# Edits to a nanobody against Microviridae VP5

The surface that the nanobody covers on VP5, a protein from an unclassified member of the Microviridae, spans a helix, neighbouring strands and their loops. It combines hydrophobic side chains, exposed backbone and several acidic residues. Every structure and outcome here is a computational prediction, and no binding has been measured.

Target sequence: MTLEIYAIKDELAGTFGNLMIMNPKVVQRTFKWLTAETEKADCDDKRIYKMGIYDNETGQIQSQTPELVYNMEQEKKAMEEK

Starting nanobody: QVQLQESGGGLVQSGGSLRLSCAASRNISGFYTMGWYRQAPGNQRELVASITDNGSISYVDSVKGRFTISRDIAENTVYLQMNSLNPEDTAVYYCKGIEVGIDPGGAYWGKGTQVTVSS

The predicted pose of the binder on its target:
Amino acid sequence: MTLEIYAIKDELAGTFGNLMIMNPKVVQRTFKWLTAETEKADCDDKRIYKMGIYDNETGQIQSQTPELVYNMEQEKKAMEEK
Amino acid sequence: QVQLQESGGGLVQSGGSLRLSCAASRNISGFYTMGWYRQAPGNQRELVASITDNGSISYVDSVKGRFTISRDIAENTVYLQMNSLNPEDTAVYYCKGIEVGIDPGGAYWGKGTQVTVSS
Repeated sequence: MTLEIYAIKDELAGTFGNLMIMNPKVVQRTFKWLTAETEKADCDDKRIYKMGIYDNETGQIQSQTPELVYNMEQEKKAMEEK
Repeated sequence: QVQLQESGGGLVQSGGSLRLSCAASRNISGFYTMGWYRQAPGNQRELVASITDNGSISYVDSVKGRFTISRDIAENTVYLQMNSLNPEDTAVYYCKGIEVGIDPGGAYWGKGTQVTVSS
């Protein structure tokens, strides 16, 4: 199965957190759940990037230029304005 | 299932210090955040301090400069050093961890530890 590799970047500090290896079928709901569960202060300046793929049958990892896929700060603000 | 166990609470005089510990039953390297919350009688539980996986730290304004959150990944433990305590800091303190990068992830709470600051 091809899994996807993600990390949360702190845009103020300019650093990425830990790698998250995720099932692509659940990624979108997981990021929404994470943002809802996380305090606003820990969503500020945070964006989630796709870093690559991992094939768990071959053991191959293919990196990519980090690609923005989810803005935790923007999504948290939207959740609070509702 | 992750278990979080707080320790280090107790009774202390105003101006005193306490160090809280939160030991996790599983490696905390999979957590996005770990943090401390407190709840005084009649109030909602509030965030006190948190630390993210890249080391970013947040504090509520009333504790800035007095409290320090830290973690020891090798010991699976998060700490809250509380200095210059005052009676308004009296509450039950809870540890929370948000685990992500596994399926399913989860939010986990400790059972709490009482902190009482006498005048």

Residues are numbered sequentially along each chain, without an antibody numbering scheme. Each mutant is made from, and compared with, the best design so far.

## Glycine in place of Thr52

The binder is altered by glycine in place of Thr52, and its predicted grip loosens greatly. This CDR2 threonine packs against target Asp42, whereas glycine makes no stable contact. Binder Thr33 also leaves Asp42, and contacts with target Thr38 and Asp10 disappear, suggesting that the threonine supports its neighbours too.

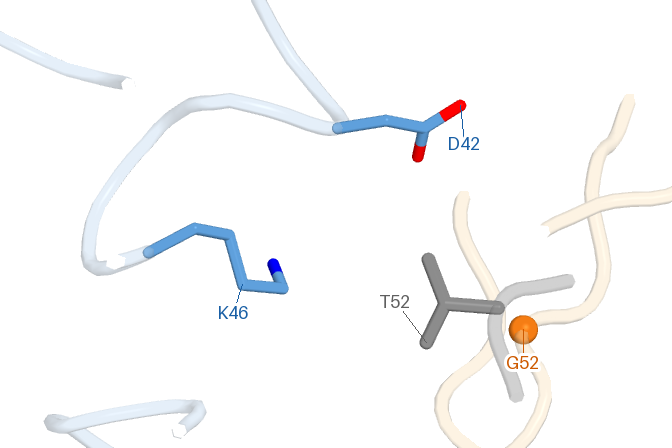
Glycine in place of Thr52 near target Asp42 and Lys46, with the old side chain gray, the new residue orange and target residues blue. In every panel, a dashed line is a polar contact in that particular model; a bond that most other predictions lack is treated as absent in the text.

## Glutamine in place of Phe31, methionine in place of Tyr32

With glutamine in place of Phe31 and methionine in place of Tyr32, one would expect far weaker binding. In CDR1, Phe31 only grazes target Asn18, but Tyr32 packs against target Ile8, Leu34, Thr38 and Met72 and hydrogen-bonds to the Asp42 backbone. The mutant cannot be placed reliably on the target, so neither edit can be singled out.

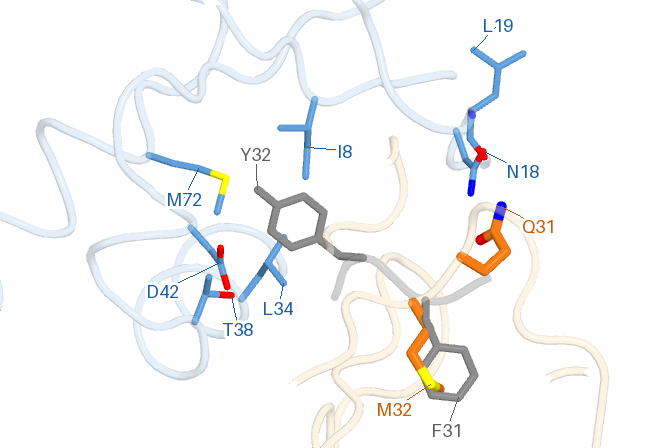
Methionine in place of Tyr32 and glutamine in place of Phe31, laid onto the earlier design's pose near target Ile8, Asn18, Leu34 and Met72.

## Proline in place of Tyr32

In this binder, proline in place of Tyr32 reduces predicted binding. Proline keeps target Ile8 and Leu34 but loses Thr38, Met72 and the hydrogen bond to Asp42. Its small ring probably underfills the site, and new contacts from binder Asn54 apparently do not compensate.

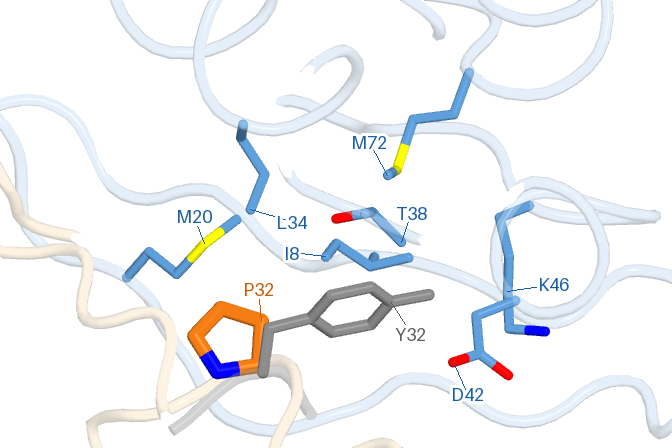
Proline in place of Tyr32, with target Ile8, Leu34, Thr38, Asp42 and Met72.

## Tryptophan in place of Tyr32, arginine in place of Ser56

With tryptophan in place of Tyr32 and arginine in place of Ser56, predicted binding gets better. Tryptophan keeps the tyrosine's packing, adds target Lys46 and hydrogen-bonds to Thr38 instead of the Asp42 backbone. In CDR2, the serine's hydrogen bond to target Asp10 gives way to salt bridges with Asp10 and Asp45 and packing on Leu12, although the arginine lies near the like-charged Lys46. Either edit could contribute, and both are carried forward.

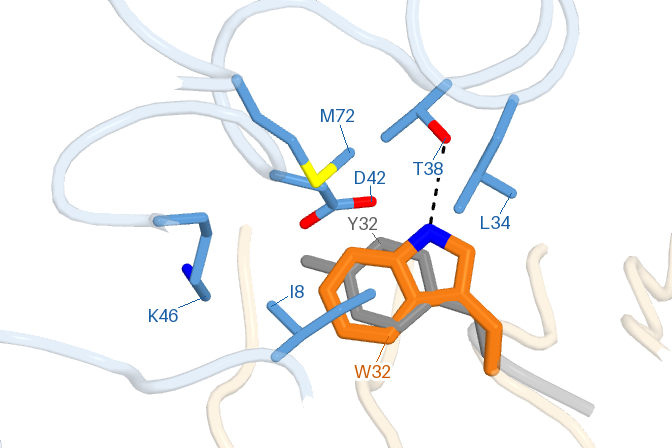
Tryptophan in place of Tyr32, with target Ile8, Leu34, Thr38, Lys46 and Met72.

## Glutamine in place of Ser50, asparagine in place of Gly106

Glutamine in place of Ser50 and asparagine in place of Gly106 greatly loosen the predicted grip. Ser50, in CDR2, hydrogen-bonds to target Asp42; glutamine merely packs there, and binder Thr33 loses its own contact with that aspartate. CDR3 position 106 grazes target Trp33 either way. Crowding around Asp42 is plausible, though the edits are not separated.

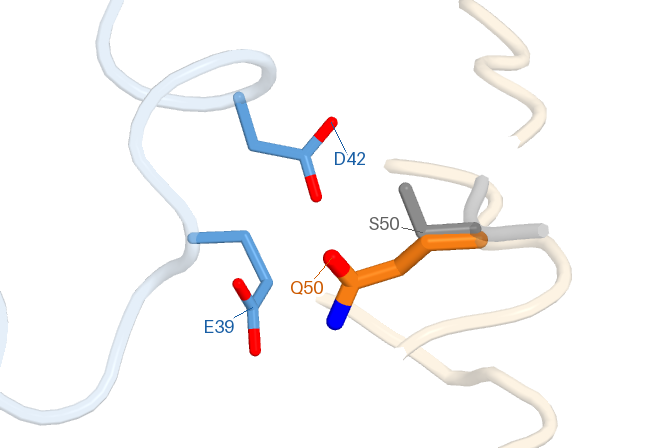
Glutamine in place of Ser50, with target Glu39 and Asp42.

## Glutamine in place of Val100

One would expect the mutant with glutamine in place of Val100 to bind more weakly. This CDR3 valine rests on target Met20, Met22 and Leu34. Glutamine retains only Met20, and binder Ile102 comes away from target Leu3. A polar amide seems poorly matched to this hydrophobic patch.

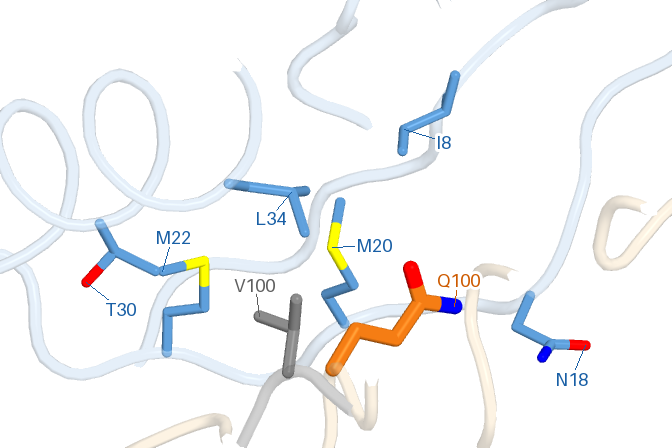
Glutamine in place of Val100, with target Met20, Met22 and Leu34.

## Glutamine in place of Asp53, aspartate in place of Arg56

Glutamine in place of Asp53, together with aspartate in place of Arg56, reduces predicted binding. In CDR2, glutamine keeps the hydrogen bond to the target's Asn18 backbone but stops packing on Gly17. Asp56 gains a salt bridge with target Lys46, yet gives up the arginine's bridges and sits near target Asp10 and Asp42. Repulsion between these acids may contribute.

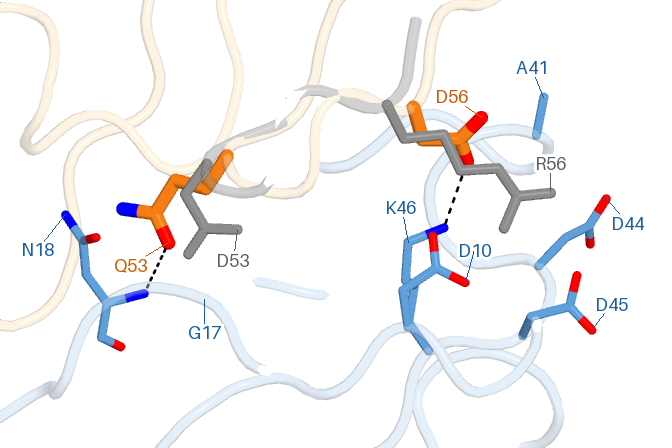
Aspartate in place of Arg56 and glutamine in place of Asp53, with target Asp10, Gly17, Asn18, Asp45 and Lys46.

## Tyrosine in place of Arg56, leucine in place of Ile102

With tyrosine in place of Arg56 and leucine in place of Ile102, predicted binding gets worse. Tyrosine hydrogen-bonds to the target's Ala41 backbone and packs on Asp42, but cannot form salt bridges. In CDR3, Leu102 packs on target Leu3, Ile21 and Met22 while losing the backbone hydrogen bonds to Ile21 and Asn23. Either loss could outweigh the new packing.

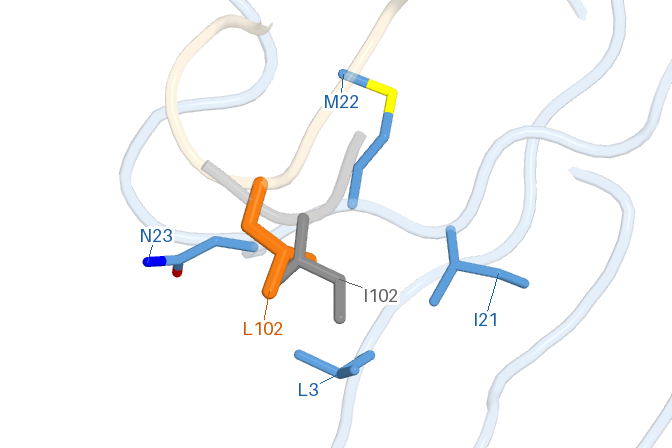
Leucine in place of Ile102, with target Leu3, Ile21, Met22 and Asn23.

## Arginine in place of Gly30, alanine in place of Ser58

The binder is altered by arginine in place of Gly30 and alanine in place of Ser58, and its predicted grip stays much as it was. CDR1 position 30 only brushes target Asn18 in both forms. In CDR2, alanine gives up the serine's hydrogen bond to target Asp42, which suggests that this bond is dispensable. Neither edit is kept.

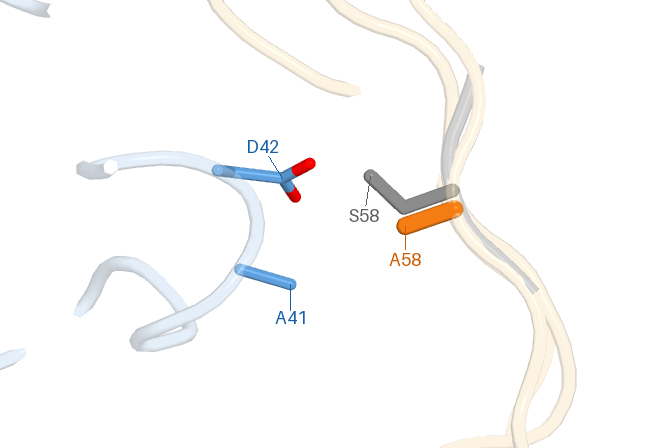
Alanine in place of Ser58, with target Ala41 and Asp42.

## Arginine in place of Ser50, threonine in place of Ser58

With arginine in place of Ser50 and threonine in place of Ser58, one would expect much weaker binding. Arg50 forms a salt bridge with target Asp42, but both serine hydrogen bonds to it are gone. Binder Thr33, Leu47 and Lys96 also lose packing on target Asp42, Glu39 and Glu37, respectively. As with glutamine, a long side chain at position 50 may crowd the interface, even when its charge suits.

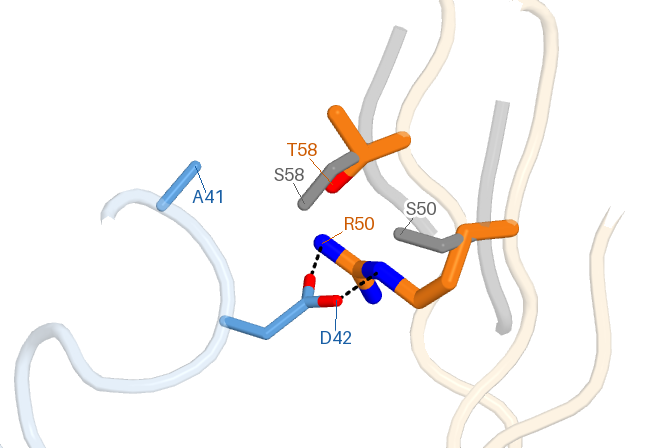
Arginine in place of Ser50 and threonine in place of Ser58, with target Ala41 and Asp42.

## Lysine in place of Arg56, alanine in place of Val100

In this binder, lysine in place of Arg56 and alanine in place of Val100 sharply reduce predicted binding. Lysine keeps the charge but not the salt bridges, hydrogen-bonding instead to the target's Ala41 backbone while remaining near Lys46. Alanine scarcely reaches target Met20 and loses Met22 and Leu34. Both edits remove contacts, and their shares of the effect are unknown.

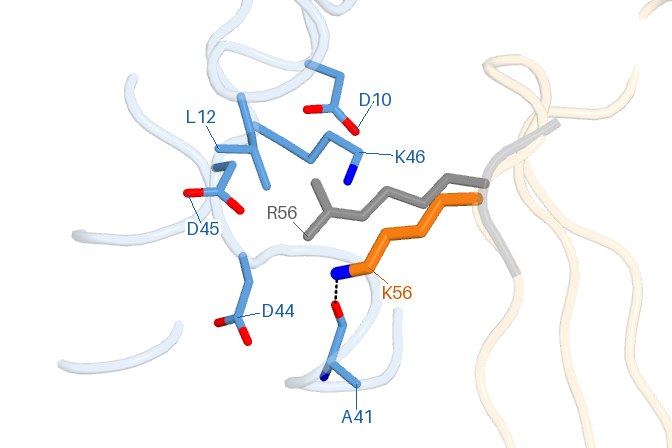
Lysine in place of Arg56, with target Asp10, Leu12, Ala41, Asp45 and Lys46.

## Threonine in place of Ile98, glutamate in place of Gly105

With threonine in place of Ile98 and glutamate in place of Gly105, predicted binding gets far worse. In CDR3, Ile98 packs on target Glu37, and Gly105 lightly touches target Trp33. Lost packing or an added acid near Glu37 could be responsible, but the mutant's position on the target is too uncertain to tell.

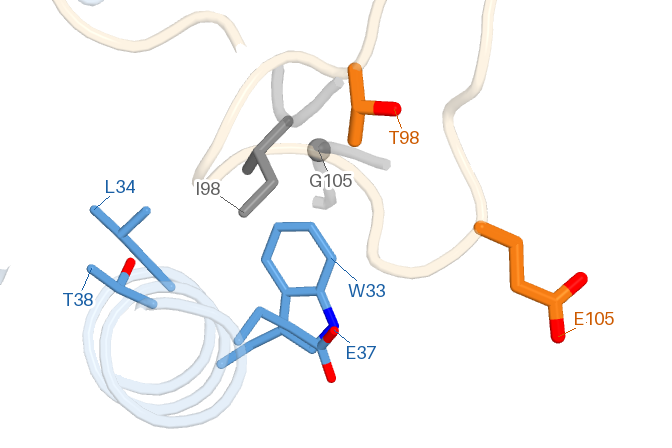
Threonine in place of Ile98 and glutamate in place of Gly105, with target Trp33, Leu34, Glu37 and Thr38.

## Tyrosine in place of Asp53, proline in place of Arg56

Tyrosine in place of Asp53 and proline in place of Arg56 loosen the predicted grip considerably. Tyrosine still packs on target Gly17 and Asn18 but lacks the hydrogen bond to the Asn18 backbone. Proline gives up the salt bridges and the packing on target Leu12, and may also distort CDR2.

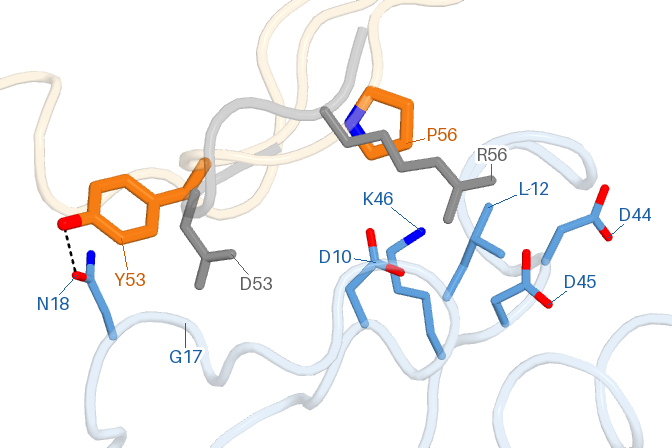
Tyrosine in place of Asp53 and proline in place of Arg56, with target Asp10, Leu12, Gly17, Asn18 and Asp45.

## Threonine in place of Asn54, histidine in place of Ser58

With threonine in place of Asn54 and histidine in place of Ser58, one would expect tighter binding. In CDR2, threonine exchanges hydrogen bonds to target Asp10 and Thr15 for glancing contact. Histidine packs on target Ala41 instead of hydrogen-bonding to Asp42. That packing may help, but the contacts do not readily explain the gain. Both edits are carried forward.

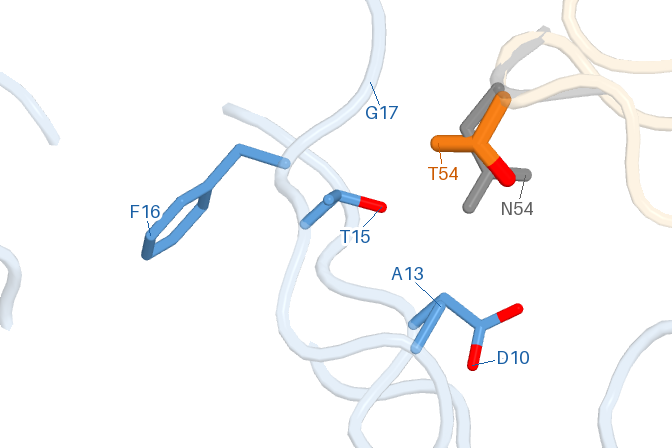
Threonine in place of Asn54, with target Asp10, Thr15, Phe16 and Gly17.

## Serine in place of Gly106

In this binder, serine in place of Gly106 does not appreciably alter predicted binding. Both residues just brush target Trp33, so there seems to be room for a small side chain but little for it to do. Glycine is retained.

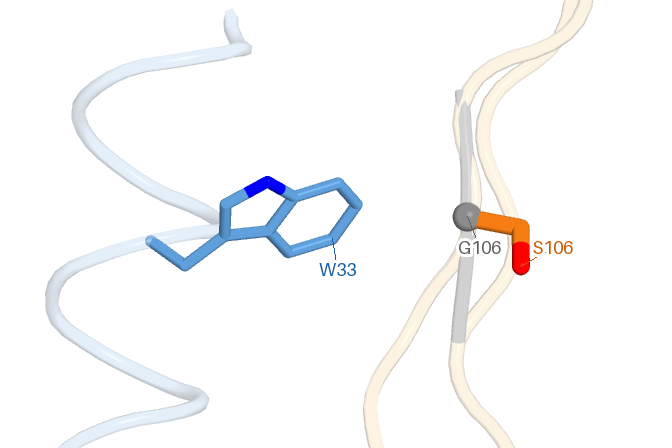
Serine in place of Gly106, with target Trp33.

## Glycine in place of Pro104

With glycine in place of Pro104, predicted binding gets better. The CDR3 proline packs on target Thr30, which glycine only skims. However, binder Asp103 gains a hydrogen bond to target Asn23, and binder Ala107 now packs on target Trp33. A freer backbone probably lets the loop settle more favourably. The edit is carried forward.

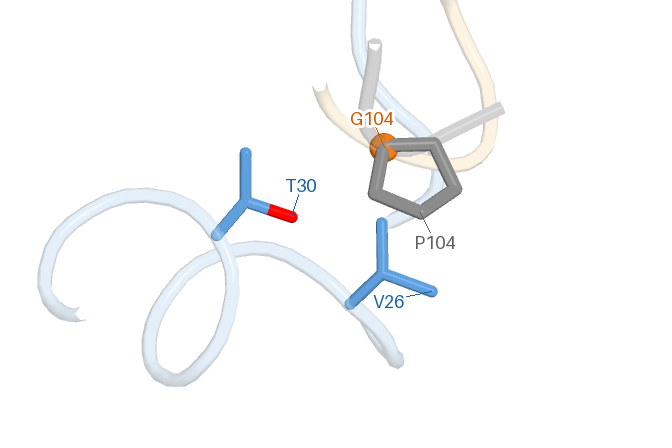
Glycine in place of Pro104, with target Val26 and Thr30.

## Glycine in place of Lys96, tyrosine in place of Ile98

The binder is altered by glycine in place of Lys96 and tyrosine in place of Ile98, and its predicted grip loosens. Glycine removes the CDR3 lysine's salt bridge, backbone hydrogen bond and packing with target Glu37. Tyrosine keeps the isoleucine's packing on target Trp33 and Glu37 and hydrogen-bonds to the Glu37 backbone, but cannot replace the charge. The binder's framework Tyr37 also loses hold of target Glu39.

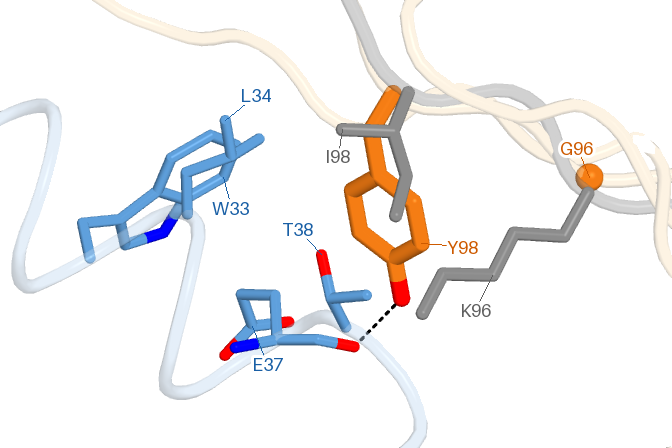
Tyrosine in place of Ile98 and glycine in place of Lys96, with target Trp33, Leu34, Glu37 and Thr38.

## Arginine in place of Ile98, histidine in place of Gly105

With arginine in place of Ile98 and histidine in place of Gly105, one would expect weaker binding. Arginine forms a salt bridge with target Glu37, and histidine packs along the target helix at Thr30, Trp33, Leu34 and Glu37. Binder Lys96, however, loses all contact with Glu37. The bulkier pair appears to displace an existing interaction, which may cost more than it adds.

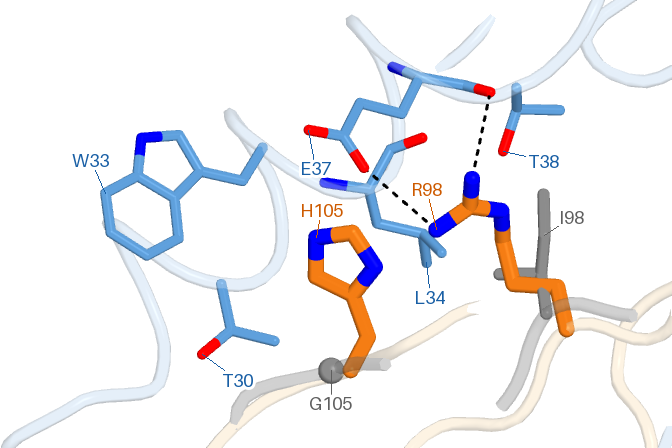
Arginine in place of Ile98 and histidine in place of Gly105, with target Thr30, Trp33, Leu34 and Glu37.

## Threonine in place of Ile102

In this binder, threonine in place of Ile102 leaves predicted binding essentially unchanged. The backbone hydrogen bond to target Asn23 persists, and added contacts with target Leu3 and the Ile21 backbone bring no evident benefit. Backbone pairing may matter more here than hydrophobicity. Isoleucine is retained.

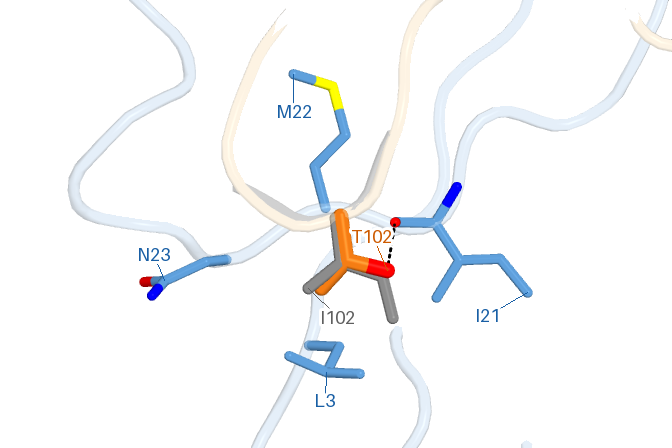
Threonine in place of Ile102, with target Leu3, Ile21 and Asn23.

## The best design overall

The best design carries tryptophan in place of Tyr32, threonine in place of Asn54, arginine in place of Ser56, histidine in place of Ser58 and glycine in place of Pro104. It is predicted to bind far better than the starting nanobody, with a confidently modelled interface.

Final nanobody: QVQLQESGGGLVQSGGSLRLSCAASRNISGFWTMGWYRQAPGNQRELVASITDTGRIHYVDSVKGRFTISRDIAENTVYLQMNSLNPEDTAVYYCKGIEVGIDGGGAYWGKGTQVTVSS

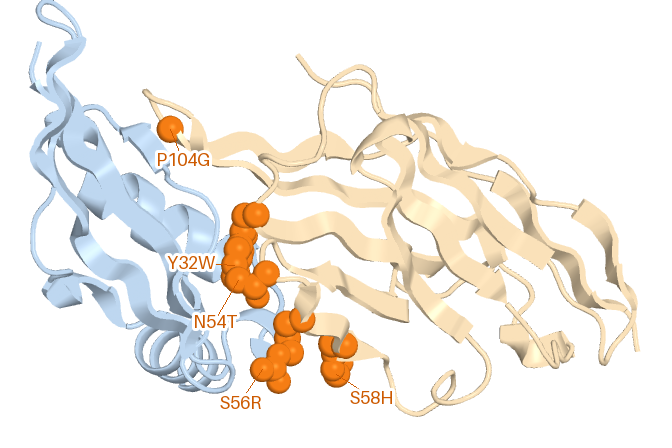
The whole final complex, with the target pale blue, the binder pale orange and side chains that differ from the start as orange spheres.

## What VP5 wants from a binder

The predictions favour a large aromatic residue at binder position 32, against target Ile8, Leu34, Thr38 and Met72, and a hydrophobic one such as valine at position 100, against target Met20, Met22 and Leu34. They also favour keeping binder Ile98 on the target helix, Asp53 on the target's Asn18 backbone and framework Tyr37 on target Glu39.

Among the target's acids, Asp10 is best met by binder Arg56 and Glu37 by binder Lys96, while Asp42 suits the small, polar Ser50 and Thr52. This evidence comes mostly from paired edits, as does that for binder Thr54 and His58. In CDR3, the predictions favour glycine over proline at position 104 and the preservation of backbone pairing at position 102.

The changes to avoid, on these predictions, are shrinking binder positions 32 or 52, making position 100 polar, lengthening position 50 and replacing Arg56 or Lys96. A new salt bridge is no assurance of better predicted binding when it comes at the cost of neighbouring contacts.